# A nanobody against a phage tail protein

The target was a phage tail protein from Gammaproteobacteria: MAKVTELKKPIKRGEKEITSINFQEPNSGSLRGLELMAIMRMDVTQVRKLVPRISDITEAEFDTLCPADLASVCADVVGFFME

The starting nanobody, numbered sequentially along its chain: QVQLQESGGGLVQPGGSLRLSCAASGSNIKGFAMGWYRQAPGKQRELVAAIFSPRAIQYADSVKGRFTISRDNAKNTVYLQMNSLKPEDTAVYYCTAFDLKTFEEYWGQGTQVTVSS

Here is the predicted structure of the unmutated complex.
Amino acid sequence: MAKVTELKKPIKRGEKEITSINFQEPNSGSLRGLELMAIMRMDVTQVRKLVPRISDITEAEFDTLCPADLASVCADVVGFFME
Amino acid sequence: QVQLQESGGGLVQPGGSLRLSCAASGSNIKGFAMGWYRQAPGKQRELVAAIFSPRAIQYADSVKGRFTISRDNAKNTVYLQMNSLKPEDTAVYYCTAFDLKTFEEYWGQGTQVTVSS
């Protein structure tokens, strides 16, 4: 199930601004090299690696998230595993 | 306070099977993320398997197809069925739990698994 996270601070991509992140539902391949336990704990290092696999946001763009947006992204990513 | 107790480790020949159990006390594990990690001498601890729900299960590539993680919420217990064991599976196996409501992490003391001819 897809999820859209609205950003309080847009990501700048050249002349464009990205105001939301569209996440695709992760699968087992999305977690390759990552740990489900760490994702469920909202480990930012691992969430940072996961986000580019399930969205069009790069790691560099992830690194520009404000604290509130980071928290929203982590919560929304964890939400995919809560069924 | 949650306590985790592993059991079922031991010595087994290559190709054999073992079933590890992790019994939890002090809280119901329903709603916890549960996992098994292992650590061999001289190596970093690694994830073996994790489960949150029937739709949220992960296995390390090295054990996929041979190991099965499961949970029985009624018995407050998590299992690791280990089939087709290899010498490379020799390690101390640790049960871990993460409570998503309190954000607290728990670990068992570990159980030794030795695969040797």

All structures and binding effects described here, however plausible, were computed rather than measured.

## CDR2 and the target surface from E25 to F81

The first round paired the swaps R55K and Q58H in CDR2, and predicted affinity fell sharply. R55 had formed a salt bridge with target E25, while Q58 had hydrogen-bonded to the backbone of target L34 and L36. The variant could not be placed reliably on the target. Histidine may have lacked glutamine's reach and geometry, but the effects of the swaps could not be separated. The starting design remained the running best.

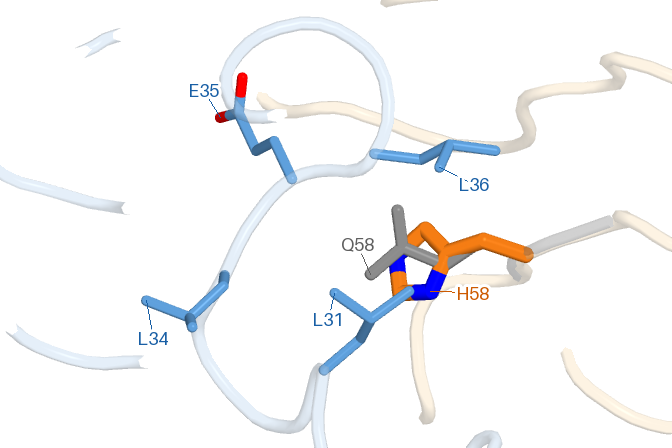
Q58H near target L31, L34, E35 and L36, with the variant laid onto the earlier pose (old side chain gray, new one orange, target residues blue). Here and below, any dashes link polar atoms that lie close in one sampled model; the text counts only contacts that most of the models share.

Relative to the running best, F52T in CDR2 seemed to favor the modelled complex. The phenylalanine had rested against target M40, F81 and M82. Threonine kept M40, added L36 and hydrogen-bonded to the backbone of F81, although the salt bridge from binder R55 to target E25 disappeared. A small side chain offering both a methyl and a hydroxyl apparently suited this mix of greasy surface and exposed backbone. F52T was carried forward.

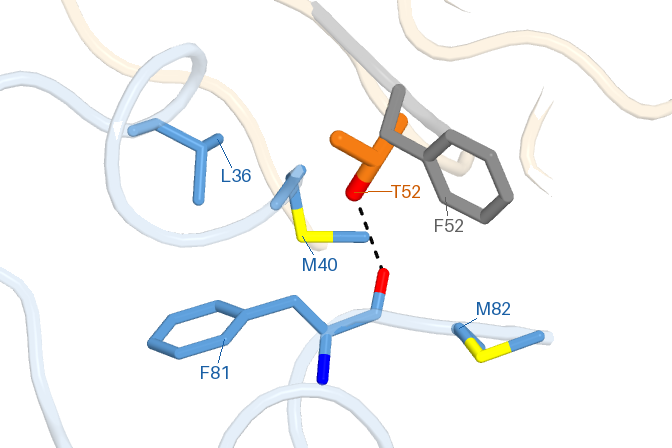
F52T beside target L36, M40, F81 and M82.

## CDR1 and target M37

In the G35T variant, altered in CDR1, the predicted bond with the target was far weaker than in the running best. Glycine had only grazed target M37, whereas threonine packed against it, as binder F98 now did too. However, binder A33 lost target M40, and framework residue Y37 lost its hydrogen bond and packing with target E35. The added bulk probably shifted the target away from these neighbors.

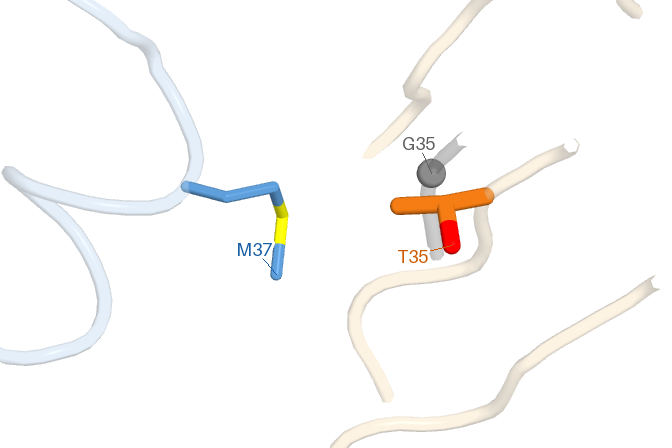
G35T next to target M37.

As a result of A33K, also in CDR1, computed affinity dropped steeply. Alanine had nestled against target M37 and M40, and with lysine no dependable arrangement of the complex emerged. A long, charged side chain was presumably hard to accommodate against these nonpolar methionines.

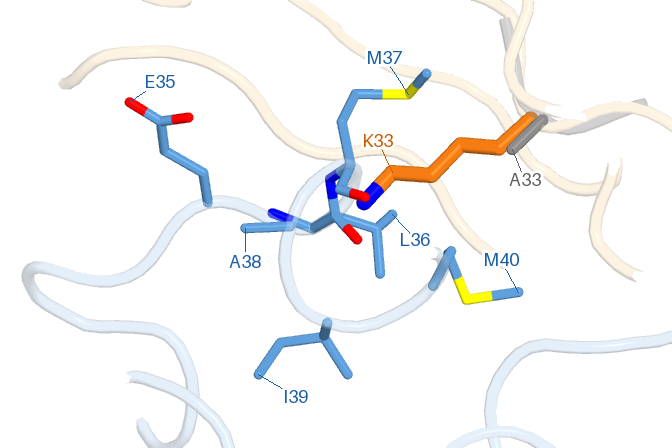
A33K near target E35 through M40, with the variant laid onto the earlier pose.

## CDR3, the CDR2 tip and the target's M40 and M82 regions

Together, F98D and L100R in CDR3 appeared to disfavor the predicted complex strongly. F98 had lain against target M40 and R41; aspartate gave up M40, touched M37 and formed a salt bridge with R41. Arginine at 100 kept leucine's contacts with target M40 and M82. Placing charges against methionines likely cost more than the salt bridge returned, though this round could not apportion the loss.

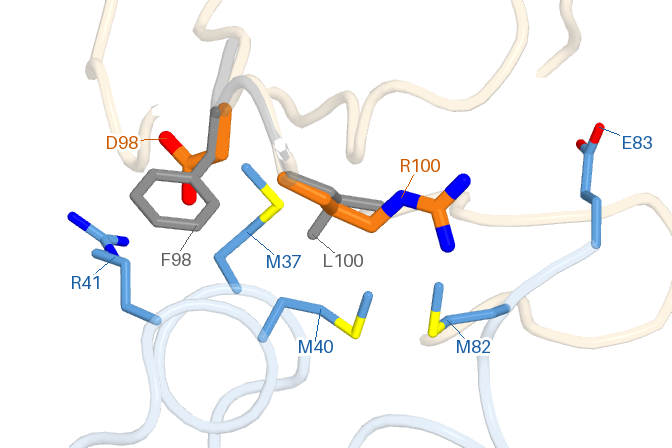
F98D and L100R among target M37, M40, R41, M82 and E83.

With P54G in CDR2, the modelled bond was about as strong as in the running best. Proline had leaned on E83, the last residue of the target chain. Glycine made no lasting contact, and binder S53 also slipped off E83, suggesting that this packing had contributed little. The swap was not kept.

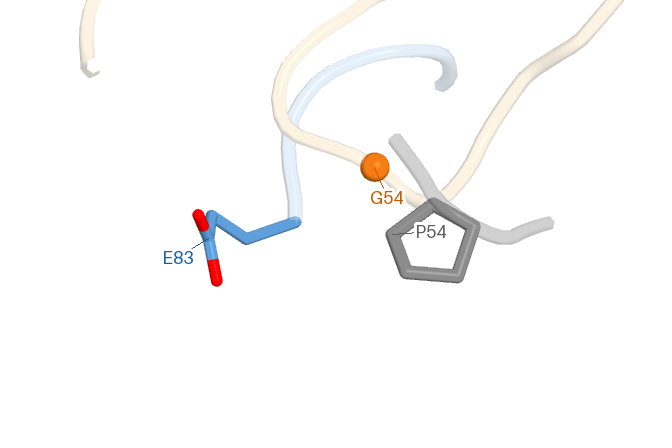
P54G near target E83.

After F103Y in CDR3, predicted affinity roughly held. Phenylalanine had touched target R41 and M42, while tyrosine merely brushed M42. Neither the lost packing nor the added hydroxyl seemed to matter much, and F103 stayed.

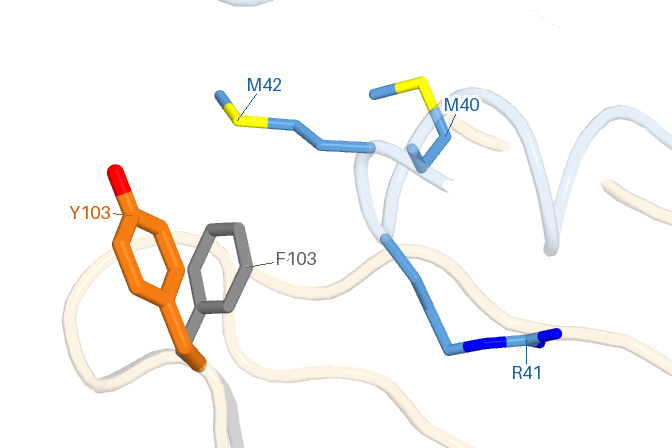
F103Y beside target M40, R41 and M42.

Compared with the running best, S53F in CDR2 seemed to disfavor the computed complex. Serine had sat against target E83. The ring lost that contact and only skimmed target F81 and M82, although binder P54 gained M82. A large hydrophobic group apparently found too little to cover beside the charged end of the chain.

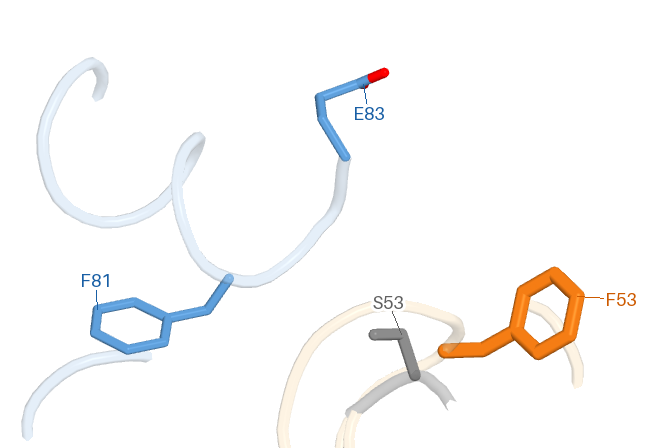
S53F near target F81 and E83.

In the variant combining P54N in CDR2 with L100V in CDR3, the predicted bond was stronger than in the running best. Where proline had touched only target E83, asparagine packed along F81, M82 and E83 and hydrogen-bonded to the backbone of F80. Its own backbone also bonded to that of F81, which may reflect the amide hydrogen that proline lacks. Nearby, binder T52 added packing on F81, and S53 exchanged its packing on E83 for a hydrogen bond to that residue's backbone.

Valine at 100 kept target M82 and traded M40 for V78, remaining on nonpolar surface. The new hydrogen bonds offered an attractive explanation, but neither swap was tested alone. Both were carried forward.

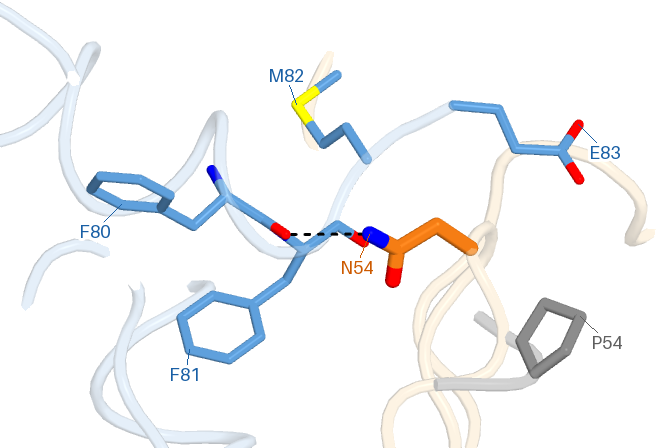
P54N against target F80, F81, M82 and E83, with the old binder laid onto the new pose.

As a result of F98D, now made on its own, predicted affinity decreased greatly. Aspartate again formed a salt bridge with target R41 and touched M37 in place of M40. Binder V100 moved from target V78 to M40, S53 lost its hydrogen bond to target E83, and F103 left target R41. The aromatic ring thus appeared to brace the wider interface in a way that an ion pair could not.

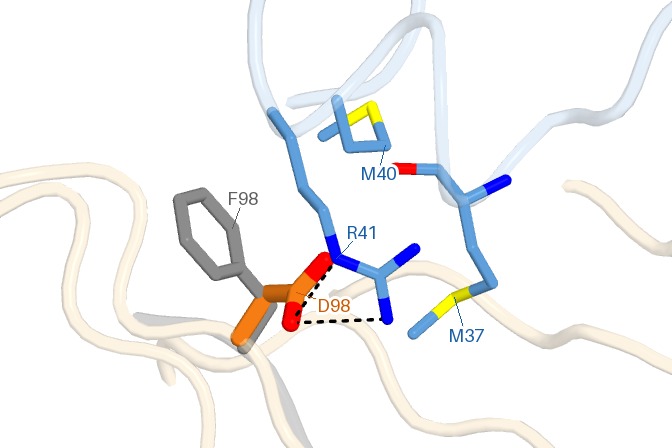
F98D beside target M37, M40 and R41.

Relative to the running best, S53K seemed to disfavor the modelled complex heavily. Lysine replaced serine's hydrogen bond to the backbone of target E83 with a salt bridge to that residue. Meanwhile binder T52 lost its hydrogen bond and packing with target F81, and N54 lost its bond to the backbone of F80. Accommodating the long side chain probably pulled the loop out of register.

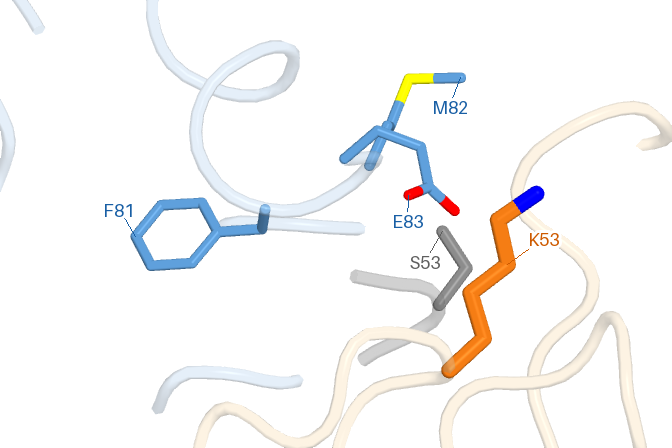
S53K near target F81, M82 and E83.

## The small residues facing target M37, and position 103 at the rim

In the variant with G35M in CDR1 and A50W in CDR2, the computed bond was much weaker than in the running best. G35 had lain just within reach of target M37, and A50 had fitted against L36 and M37. No trustworthy binding geometry was found for the enlarged pair. Crowding seemed likely, in keeping with G35T, although either swap could have been responsible.

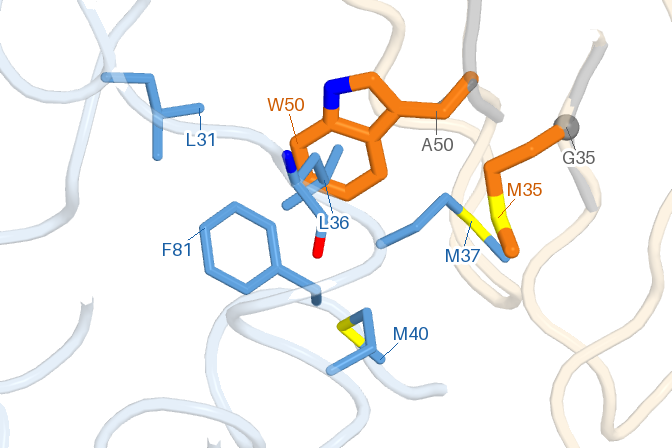
A50W and G35M near target L31, L36, M37, M40 and F81, with the variant laid onto the earlier pose.

Following F103L, predicted affinity was essentially unchanged. The ring's contacts with target R41 and M42 vanished, and leucine made no persistent ones of its own. As with tyrosine, this suggested a peripheral position, and the running best stood.

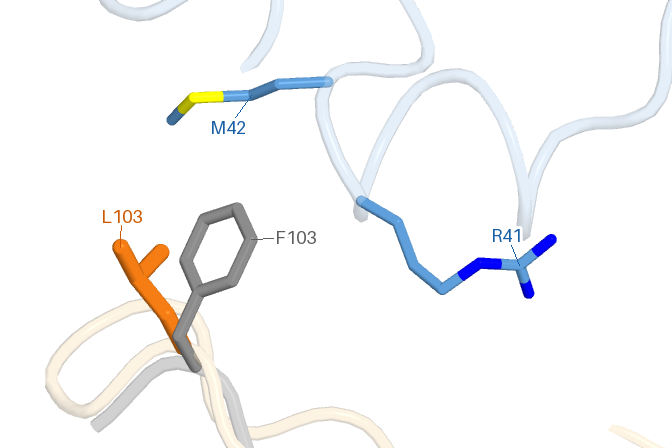
F103L near target R41 and M42.

The pairing of A33G in CDR1 with S53Y in CDR2 appeared to disfavor the predicted complex greatly. Without alanine's methyl group, position 33 scarcely reached target M37 and M40. Tyrosine preserved a hydrogen bond to the backbone of target E83 and packed on M82 and E83, but binder A56, V100 and F103 lost target F81, V78 and R41, respectively. A gap at 33, excess bulk at 53, or both may have loosened the fit.

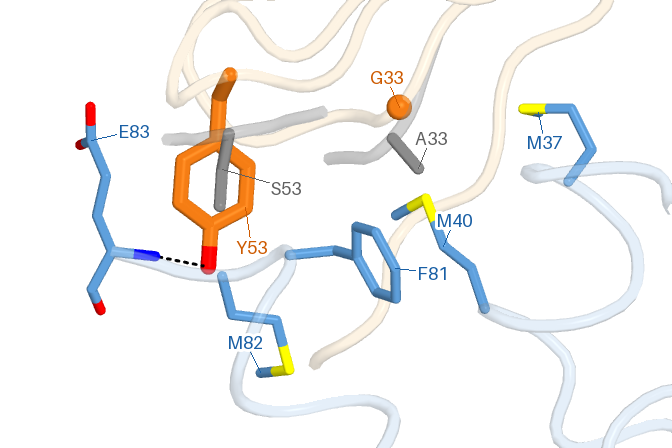
S53Y and A33G with target M37, M40, F81, M82 and E83.

In the F103V variant, the modelled bond was about as strong as in the running best. Valine, like leucine, kept no stable hold on target R41 or M42, reinforcing the impression that these contacts were dispensable. Phenylalanine was retained.

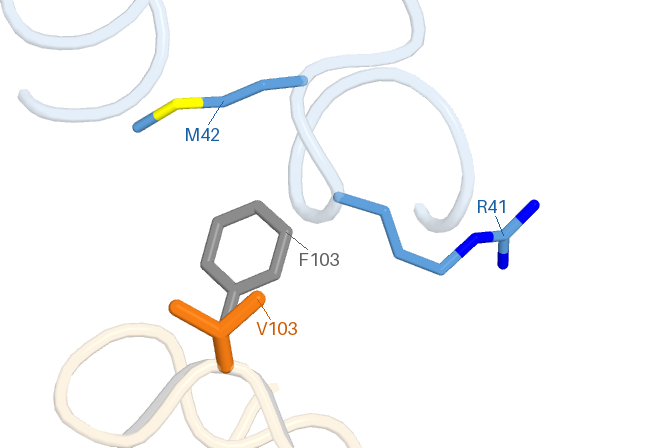
F103V near target R41 and M42.

## CDR2 and the patch around target L31

As a result of A56F in CDR2, predicted affinity increased. Alanine had reached only target F81, whereas phenylalanine kept F81 and extended to N27, L31 and L36. The ring apparently covered a largely hydrophobic patch that a methyl group had left open, and no losses appeared elsewhere. A56F was carried forward.

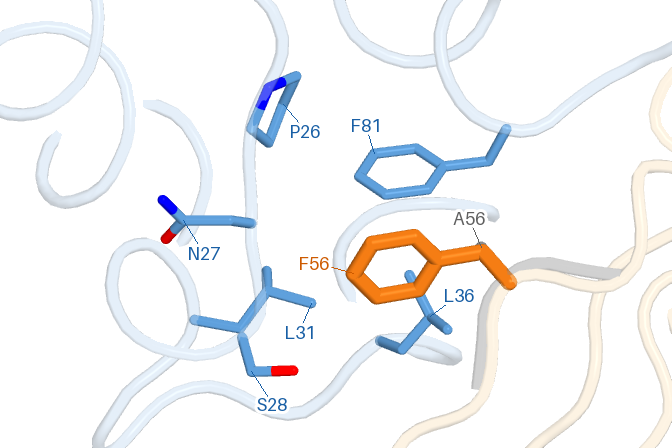
A56F among target P26, N27, S28, L31, L36 and F81.

## The whole interface

The best design overall carried F52T, P54N, A56F and L100V. It was predicted to bind far better than the starting nanobody, with a confidently modelled interface.

Its sequence was: QVQLQESGGGLVQPGGSLRLSCAASGSNIKGFAMGWYRQAPGKQRELVAAITSNRFIQYADSVKGRFTISRDNAKNTVYLQMNSLKPEDTAVYYCTAFDVKTFEEYWGQGTQVTVSS

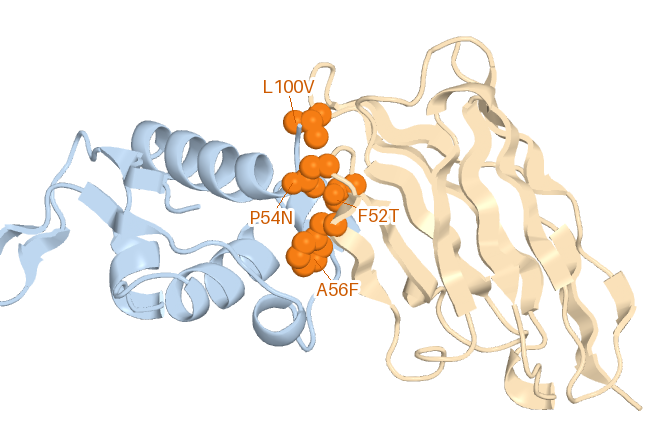
The final complex, with the target pale blue, the binder pale orange and the side chains that differ from the start as orange spheres.

The predictions favored a binder that covered the target's hydrophobic surface at L31, L36, M37, M40, F81 and M82 with side chains sized to the available room. That meant small residues at binder positions 33, 35 and 50, facing target M37, and aromatic rings at 56 and 98. Valine at 100 served against target V78 and M82, while position 103 tolerated every replacement tried.

They also favored compact polar residues at binder positions 52 to 54, where threonine, serine and asparagine hydrogen-bonded to the backbone of target F80, F81 and E83. The best design further retained binder Q58 on the backbone of target L34 and L36, Y37 on target E35, and E105 paired with target R41, although none of these was tested alone.

What the predictions advised against was bulk near target M37, large side chains at binder position 53, and charges against the methionines. New salt bridges were poor bargains when they displaced nonpolar packing or hydrogen bonds to the target's backbone.